Designing a minibinder against a Eubacteriales prohead protease

The target is a prohead protease from Eubacteriales, possibly just one of its domains.

Target sequence: MATNIKQLLNQVLSSPEIVNLLPNKRVYFLHAEAPEKPYLEYEIIDEFGEAWAENREIATNYYIQVDIFSMGDYTAIENAVKDTMISYGFKRSMSVDLYENDIKLYHKVMRFVITLKNK

Starting binder sequence: SRIIRLLFEIAEEFDAERIYAYRMKDGRVAVRVRTEDGNFYFFIYPDGRFDPNPVTLEEFKERRR

A model of the two together, with the target as the first chain:
């Protein structure tokens, strides 16, 4: 059982449904060094207290970003990320489709939110 | 990144359903924001600034050339 957000993200995003679609068979935290395309990066972009008791934070909202970089159609990867994240209790937030002309890659940015109880 | 952060800020400002962006060769980012009320078009400049007032579709097409 994952006990913190970083462990949970590594568990979720390393699911076979996702990594089997990637040539490197893994996901990257923050930065991928010379990855084969397509590839994924993820990060925790913010966190805020959601609930307090006795002036102490007892639950935290975590805001997550997953980046898909691909030379072509990324629909299967996008759907796998979406479905897997939702199955673990993440809620979808806004997403952005961007084309990075300087590196000739499509860049899908997906954001998610989850509330976890503090230890 | 700064550009990604700005795109999400624009999405929130316009209560967007989708955002599509294209980084141009000159460093500008052409942005189409789809909302319930239609599309809004912006350019983000290489230094990260943008005019908060959207341009018309015709201006958007012309300025992307």
């Amino acid at each position: 059982m994952a006990t913190n957000i970083k462990q949970l993200l590594n568990q979720v995003l390393s699911s076979p449904e996702i990594v089997n679609l990637l040539p490197n068979k893994r996901v990257y935290f923050l930065h991928a060094e010379a990855p084969e395309k397509p590839y994924l990066e993820y990060e925790i972009i913010d966190e805020f207290g959601e609930a307090w008791a006795e002036n102490r934070e007892i639950a935290t909202n975590y805001y997550i970003q997953v980046d898909i970089f691909s030379m072509g159609d990324y629909t299967a990867i996008e759907n796998a990320v979406k479905d897997t994240m939702i199955s673990y209790g993440f809620k979808r937030s806004m997403s952005v489709d961007l084309y990075e002309n300087d590196i000739k890659l499509y860049h899908k940015v997906m954001r998610f939110v989850i509330t976890l109880k503090n230890k | 990144s700064r550009i990604i952060r700005l795109l999400f800020e624009i999405a929130e400002e316009f209560d967007a359903e989708r955002i599509y962006a294209y980084r141009m060769k000159d460093g500008r980012v052409a942005v189409r924001v789809r909302t319930e009320d239609g599309n809004f078009y912006f350019f983000i400049y290489p230094d990260g600034r943008f005019d908060p007032n959207p341009v018309t579709l015709e201006e958007f097409k012309e300025r992307r050339r």

All structures here are computed, and every effect on binding is a prediction drawn from them, not a measurement.

Trial 1 changes binder Ile4 to Met. With this mutation in place, predicted binding falls relative to the reference, meaning the best design so far, here the starting one. Ile4, in the first helix, rests against target Val109. The variant cannot be placed reliably, so it is unclear what the longer, more flexible methionine does there, and the mutation is dropped.

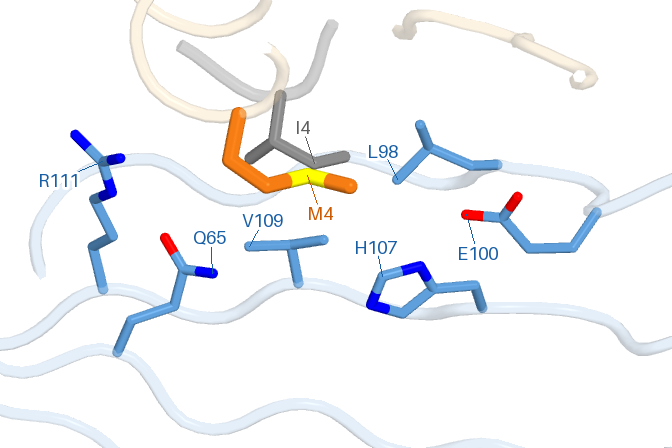
Ile4 to Met near target Leu98, His107 and Val109, with the old side chain gray, the new one orange and target residues blue. Throughout, dashed lines are the polar contacts of just the one model drawn; the text goes by what most predictions agree on, which may be fewer bonds.

Trial 2 changes Phe8 to Leu in the first helix and Ile19 to Val in the first strand. As a result, predicted affinity increases. Leu8 keeps the phenylalanine's contacts with target Met94, Val96 and Arg111 but gives up Ser95 and Val109. Val19 retains the packing on target Val96 and the backbone hydrogen bond to Asp97, and adds one to Ser95. Binder Glu17 also pairs with the Ser95 backbone, and Ile4 reaches target Leu98. Smaller side chains may let the two strands close together, though neither mutation can be credited alone. Both enter the reference.

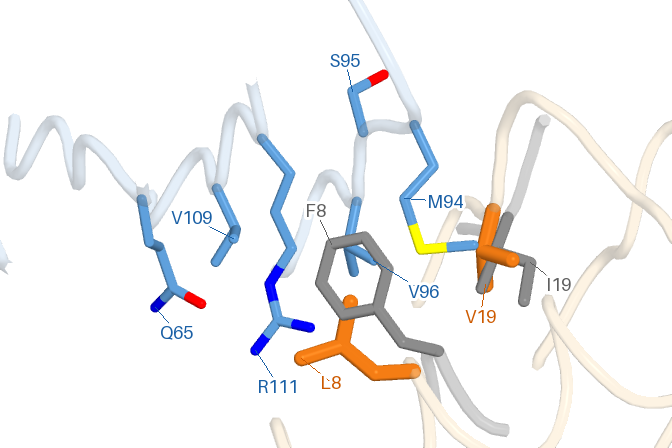
Phe8 to Leu and Ile19 to Val, with target Met94, Ser95, Val96, Val109 and Arg111.

Trial 3 changes Ala16 to Pro. Incorporating it is expected to reduce affinity sharply. Ala16 lies in the loop leading into the first strand and only grazes target Met94. No dependable complex emerges for the variant. Proline restricts the backbone and lacks an amide hydrogen, so it may distort the approach to the pairing strand. Ala16 stays.

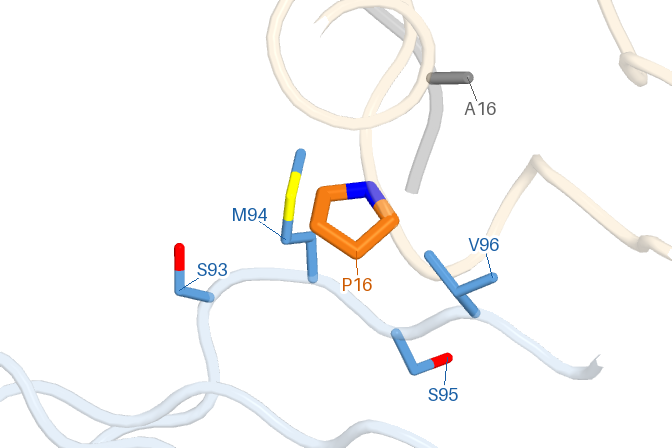
Ala16 to Pro, overlaid on the earlier pose, beside target Ser93 to Val96.

Trial 4 changes Ala21 to Thr, which appears in the models to impair binding severely. Ala21 sits in the first strand, hydrogen bonding through its backbone to target Asp97 and Tyr99 while its methyl group meets Leu98. The variant's position is uncertain. Threonine usually suits strands, so the likelier problem is a lack of room for its branched, polar side chain. Alanine is retained.

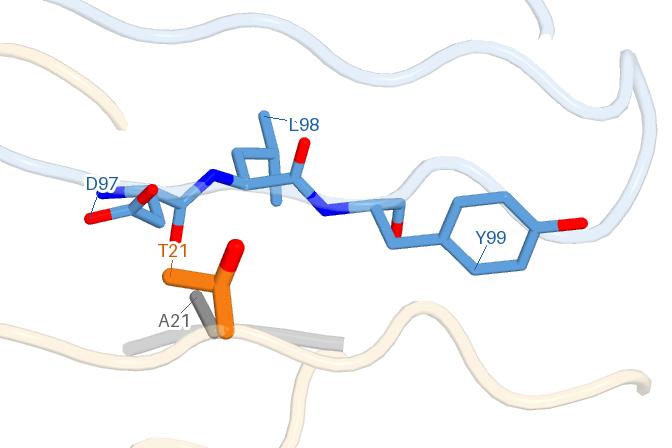
Ala21 to Thr, overlaid on the earlier pose, opposite target Asp97, Leu98 and Tyr99.

Trial 5 changes Arg23 to Tyr, and the variant is predicted to bind worse than the reference. Arg23, further along the same strand, makes a backbone hydrogen bond to target Tyr99. Tyrosine instead packs against target Leu98 and Asn101, and that bond disappears. Binder Ala21 also loses its bond to Tyr99 and its contact with Leu98, and Leu8 leaves target Val96. The ring seems to gain its packing at the expense of strand pairing, and it is not kept.

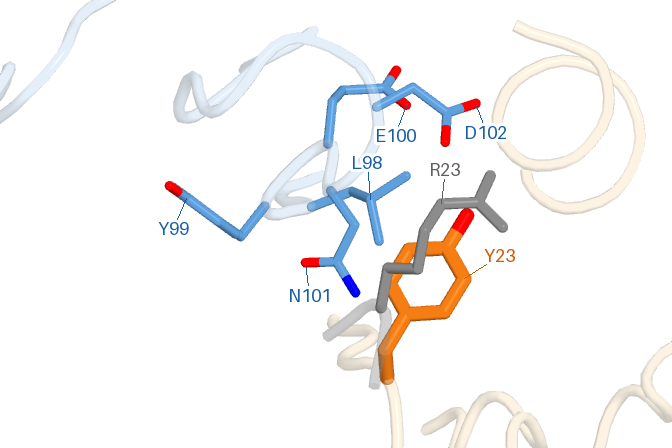
Arg23 to Tyr, with target Leu98 through Asp102.

Trial 6 changes Arg18 to Asn. In this variant, the modeled association with the target is stronger than in the reference. Arg18, in the first strand, lies against target Ser95 but brings its positive charge close to target Lys108. Asparagine removes that pairing of like charges and hydrogen bonds to the Ser95 backbone and the side chains of Ser95 and Asp97. A short, neutral amide seems well matched to this polar face, and Asn18 is carried forward.

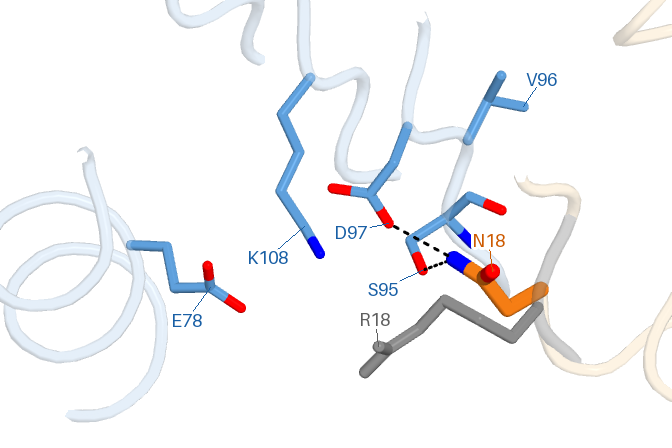
Arg18 to Asn, with target Ser95, Asp97 and Lys108.

Trial 7 changes Asn18 to Asp, Ala21 to Glu and Lys25 to Asn. With all three in place, predicted binding falls steeply, and no reliable pose is found. Asp18 would put a negative charge by target Asp97, where asparagine hydrogen bonds. Glu21 would bring a long, charged side chain against target Leu98, at a site where even threonine fares badly. Replacing Lys25, in a loop, could cost its contact with target Asn101. The causes cannot be separated, and all three are discarded.

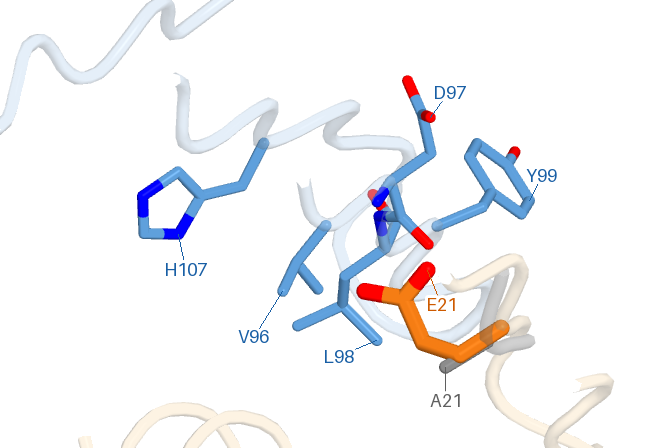
Ala21 to Glu, overlaid on the earlier pose, near target Asp97, Leu98, Tyr99 and His107.

Trial 8 changes Tyr22 to Trp. Following this mutation, computed affinity holds about steady. Tyr22, in the first strand, packs against target Tyr99 and Asn101. Tryptophan keeps only the Tyr99 contact, and binder Leu8 loses touch with target Met94. The larger ring apparently serves much the same purpose without adding anything, so the reference keeps tyrosine.

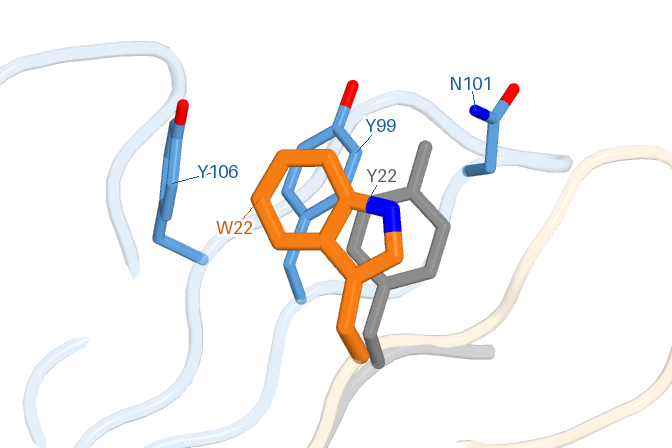
Tyr22 to Trp, with target Tyr99, Asn101 and Tyr106.

Trial 9 changes Ile3 to Ala. Introducing it is predicted to reduce affinity greatly, and the complex becomes uncertain. Ile3 makes only marginal contact with target Leu98, too little to explain the result. It might help hold the first helix against the rest of the binder, but that is conjecture. Ile3 remains.

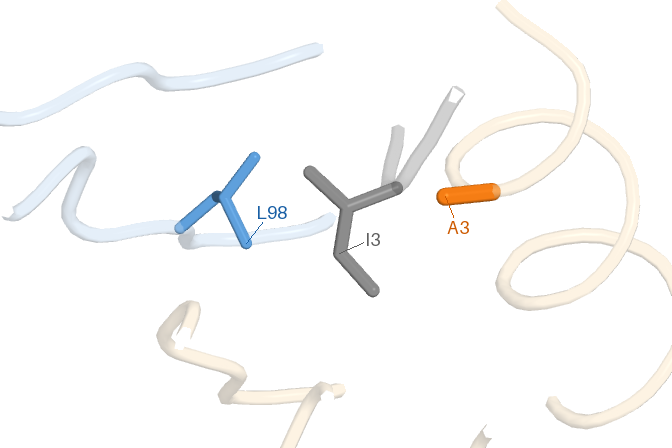
Ile3 to Ala beside target Leu98.

Trial 10 changes Ile4 to Met, Glu17 to Asp and Tyr45 to His, which together appear to improve modeled binding. Met4 keeps the isoleucine's contacts with target Leu98, His107 and Val109 and extends to Val96. Asp17 preserves the backbone bond to target Ser95, while position 45, in the third strand, has no steady target contact before or after. Binder Ile3 now packs on target Leu98 and Glu12 forms a salt bridge with target Arg111, although Leu8 loses Met94 and Val96. Since Met4 alone is unfavorable in trial 1, any benefit from it probably depends on the accompanying or intervening mutations. All three join the reference.

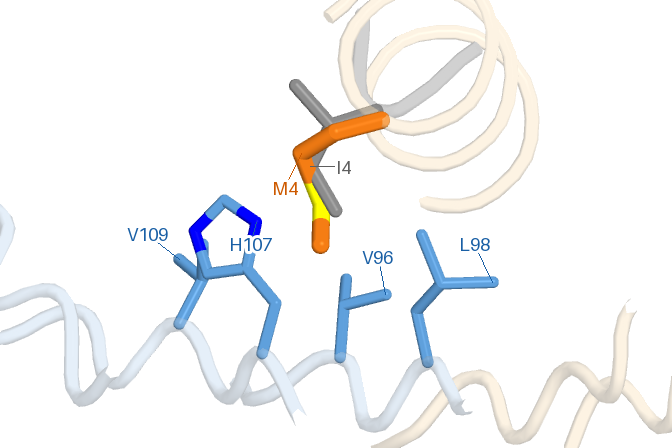
Ile4 to Met among target Val96, Leu98, His107 and Val109.

Trial 11 changes Leu7 to Phe, Leu8 to His and Asp17 to Lys. Against the reference, the prediction is far worse, with no trustworthy pose. In the reference helix, Leu7 covers target Val96 and Leu98, and Leu8 meets Val109. Phenylalanine could crowd this hydrophobic patch, and histidine would make its covering more polar. Lys17 reverses a charge, though that position binds target Ser95 through its backbone. Any of them could be responsible, and none is adopted.

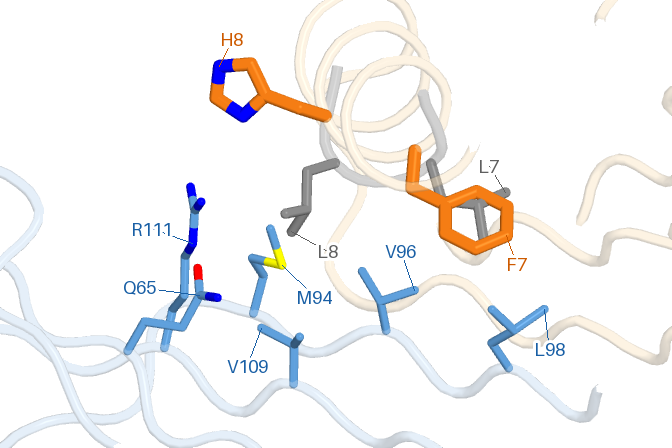
Leu7 to Phe and Leu8 to His, overlaid on the earlier pose, near target Met94, Val96, Leu98 and Val109.

Trial 12 changes Leu7 to Ala and Tyr22 to Lys. In this variant, the predicted interaction is weaker than in the reference. Ala7 scarcely reaches target Val96 and Leu98, and Lys22 only brushes target Tyr99, where the tyrosine packs against it and Asn101. Binder Ile3, Met4 and Ala11 also lose contacts with target Leu98, Val96 and Met94, respectively. A new hydrogen bond from binder Ser1 to target Glu100 and Leu8's return to Met94 evidently do not compensate. Thinner hydrophobic packing is the likely cause, and both mutations are dropped.

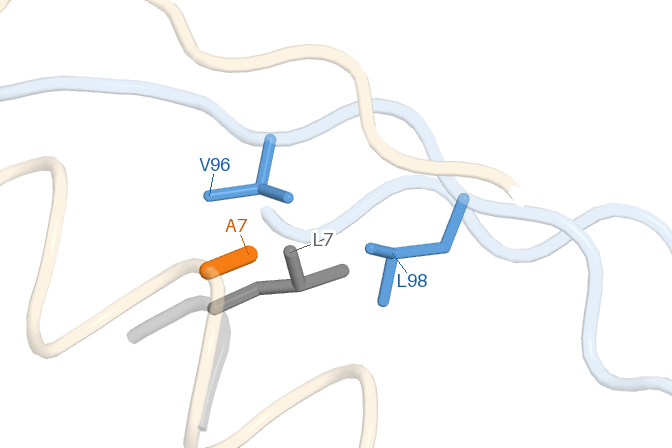
Leu7 to Ala, with target Val96 and Leu98.

Trial 13 changes Asn18 to Glu and Val19 to Ile. With these in place, predicted binding drops markedly, and the binder's placement is in doubt. Glu18 would replace the amide that bonds to target Ser95 and Asp97 with a longer acid that Asp97 could repel. Ile19 adds bulk against target Val96, though the starting design accommodates it. That makes Glu18 the stronger suspect, without isolating it. The reference is unchanged.

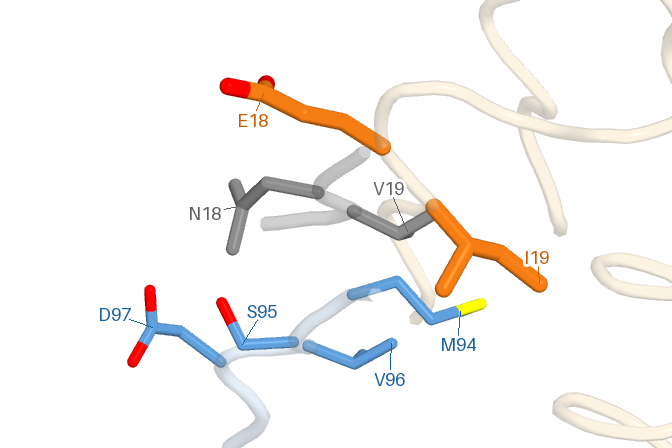
Asn18 to Glu and Val19 to Ile, opposite target Met94 to Asp97.

Trial 14 changes Asp51 to Glu. As a result, affinity is predicted to increase. This position, in the fourth strand, has no steady contact with the target as either residue, and the only interface change is that binder Ile3 loses its packing on target Leu98. The contacts do not explain the gain. Glu51 is carried forward.

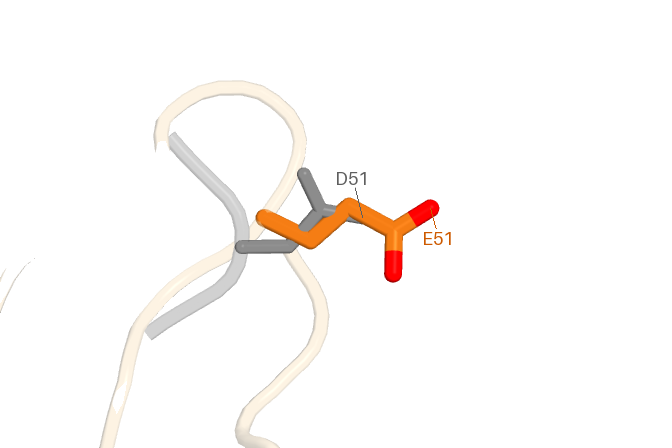
Asp51 to Glu, with no target residue close enough to draw.

Trial 15 changes Glu12 to Asp, Tyr20 to Lys and Tyr22 to Phe. Incorporating them is expected to reduce affinity substantially, and the variant has no well-defined pose. The shorter Asp12 may not reach from the helix to target Arg111, Glu12's salt-bridge partner. Lys20 removes a ring that lies against target Asp97, though it offers a complementary charge, and Phe22 removes the hydroxyl from the ring that packs on target Tyr99. Their shares in the loss are unknown, and none is kept.

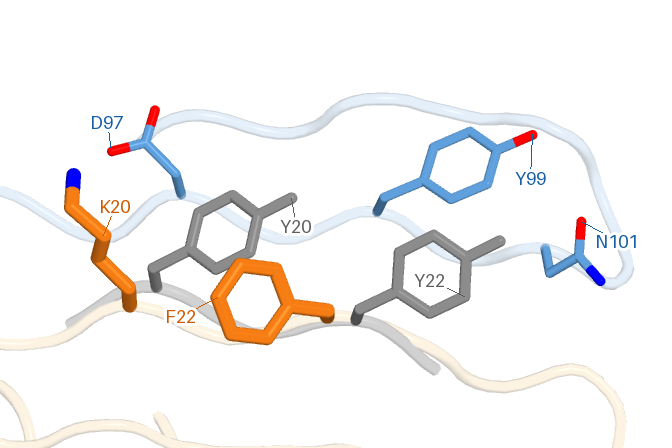
Tyr20 to Lys and Tyr22 to Phe, overlaid on the earlier pose, with target Asp97, Tyr99 and Asn101.

Trial 16 changes Asn53 to Ala, which appears to have little or no effect on computed binding. Neither residue at this loop position contacts the target consistently. Binder Arg23 gains a salt bridge to target Asp102, with no evident advantage, and Asn53 stays.

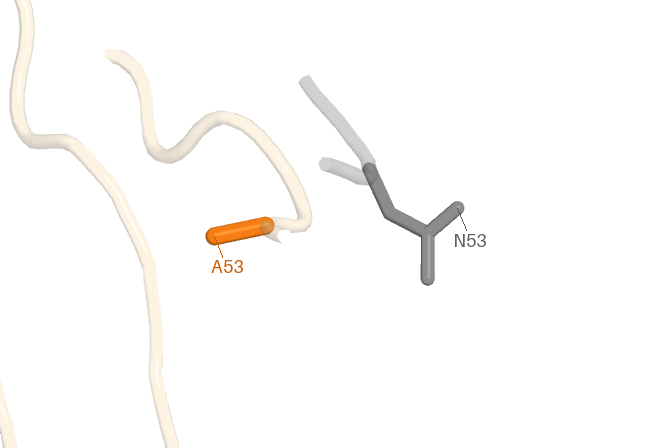
Asn53 to Ala, with the old binder overlaid on the new pose and no target residue close enough to draw.

Trial 17 changes Leu6 to Ile, Tyr22 to Phe and Lys25 to Asn. The modeled binding is worse than the reference's. Position 6, in the helix, stays clear of the target. Phe22 leaves target Tyr99 and only skims Leu98, while Asn25 loses the lysine's contact with target Asn101. Binder Ala21 and Arg23 both lose their backbone bonds to Tyr99, and Arg23 its salt bridge to target Glu100. The helix gains contacts from Ser1 to Glu100, Ile3 to Leu98 and Leu8 to Met94, but these apparently cannot offset the loosening of the strand's far end. The three mutations are rejected together.

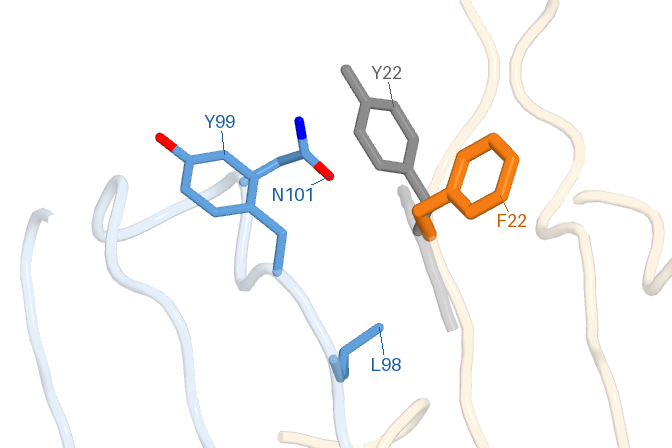
Tyr22 to Phe near target Leu98, Tyr99 and Asn101.

The best design overall comes from trial 14. It carries Ile4 to Met, Phe8 to Leu, Glu17 to Asp, Arg18 to Asn, Ile19 to Val, Tyr45 to His and Asp51 to Glu, and is predicted to bind far better than the start, with a confidently modeled interface.

Final binder sequence: SRIMRLLLEIAEEFDADNVYAYRMKDGRVAVRVRTEDGNFYFFIHPDGRFEPNPVTLEEFKERRR

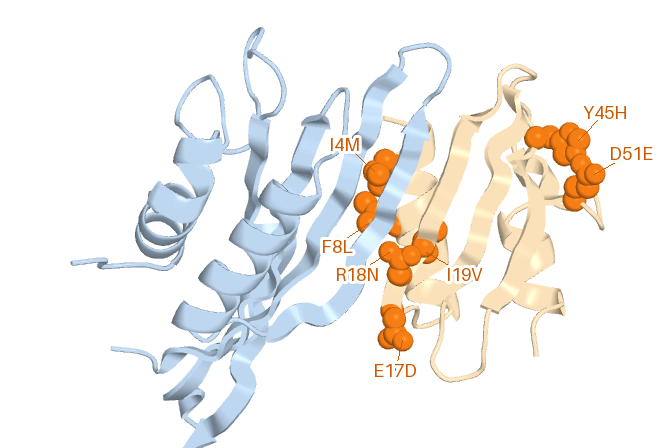
The final complex, with the target pale blue, the binder pale orange and the side chains that differ from the start as orange spheres.

The predictions favor a binder that pairs a strand with the target backbone at Ser95, Asp97, Tyr99 and Asn101, using binder positions 17, 19, 21 and 23. Along that strand they favor a neutral hydrogen-bonding amide at 18, compact hydrophobic Val19, very small Ala21, and tyrosine or tryptophan at 22 against target Tyr99. Tyr20 rests on target Asp97, Arg23 pairs with target Glu100, and Lys25 meets target Asn101.

They also favor a helix covering target Met94, Val96, Leu98, His107 and Val109 with nonpolar side chains, here Met4, Leu7, Leu8 and Ala11, with Glu12 reaching target Arg111 at the edge. Met4 is supported only in combination with other mutations, and Ile3 is worth keeping despite its limited contact.

On single-mutation evidence, the models argue against Ala3, Pro16, Arg18, Thr21 and Tyr23. Acids at 18 or 21, a smaller or bulkier residue at 7, and phenylalanine or lysine at 22 are also suspect, though each is tested only in combination. New side-chain contacts are not predicted to pay off when they come at the cost of backbone pairing with target Tyr99.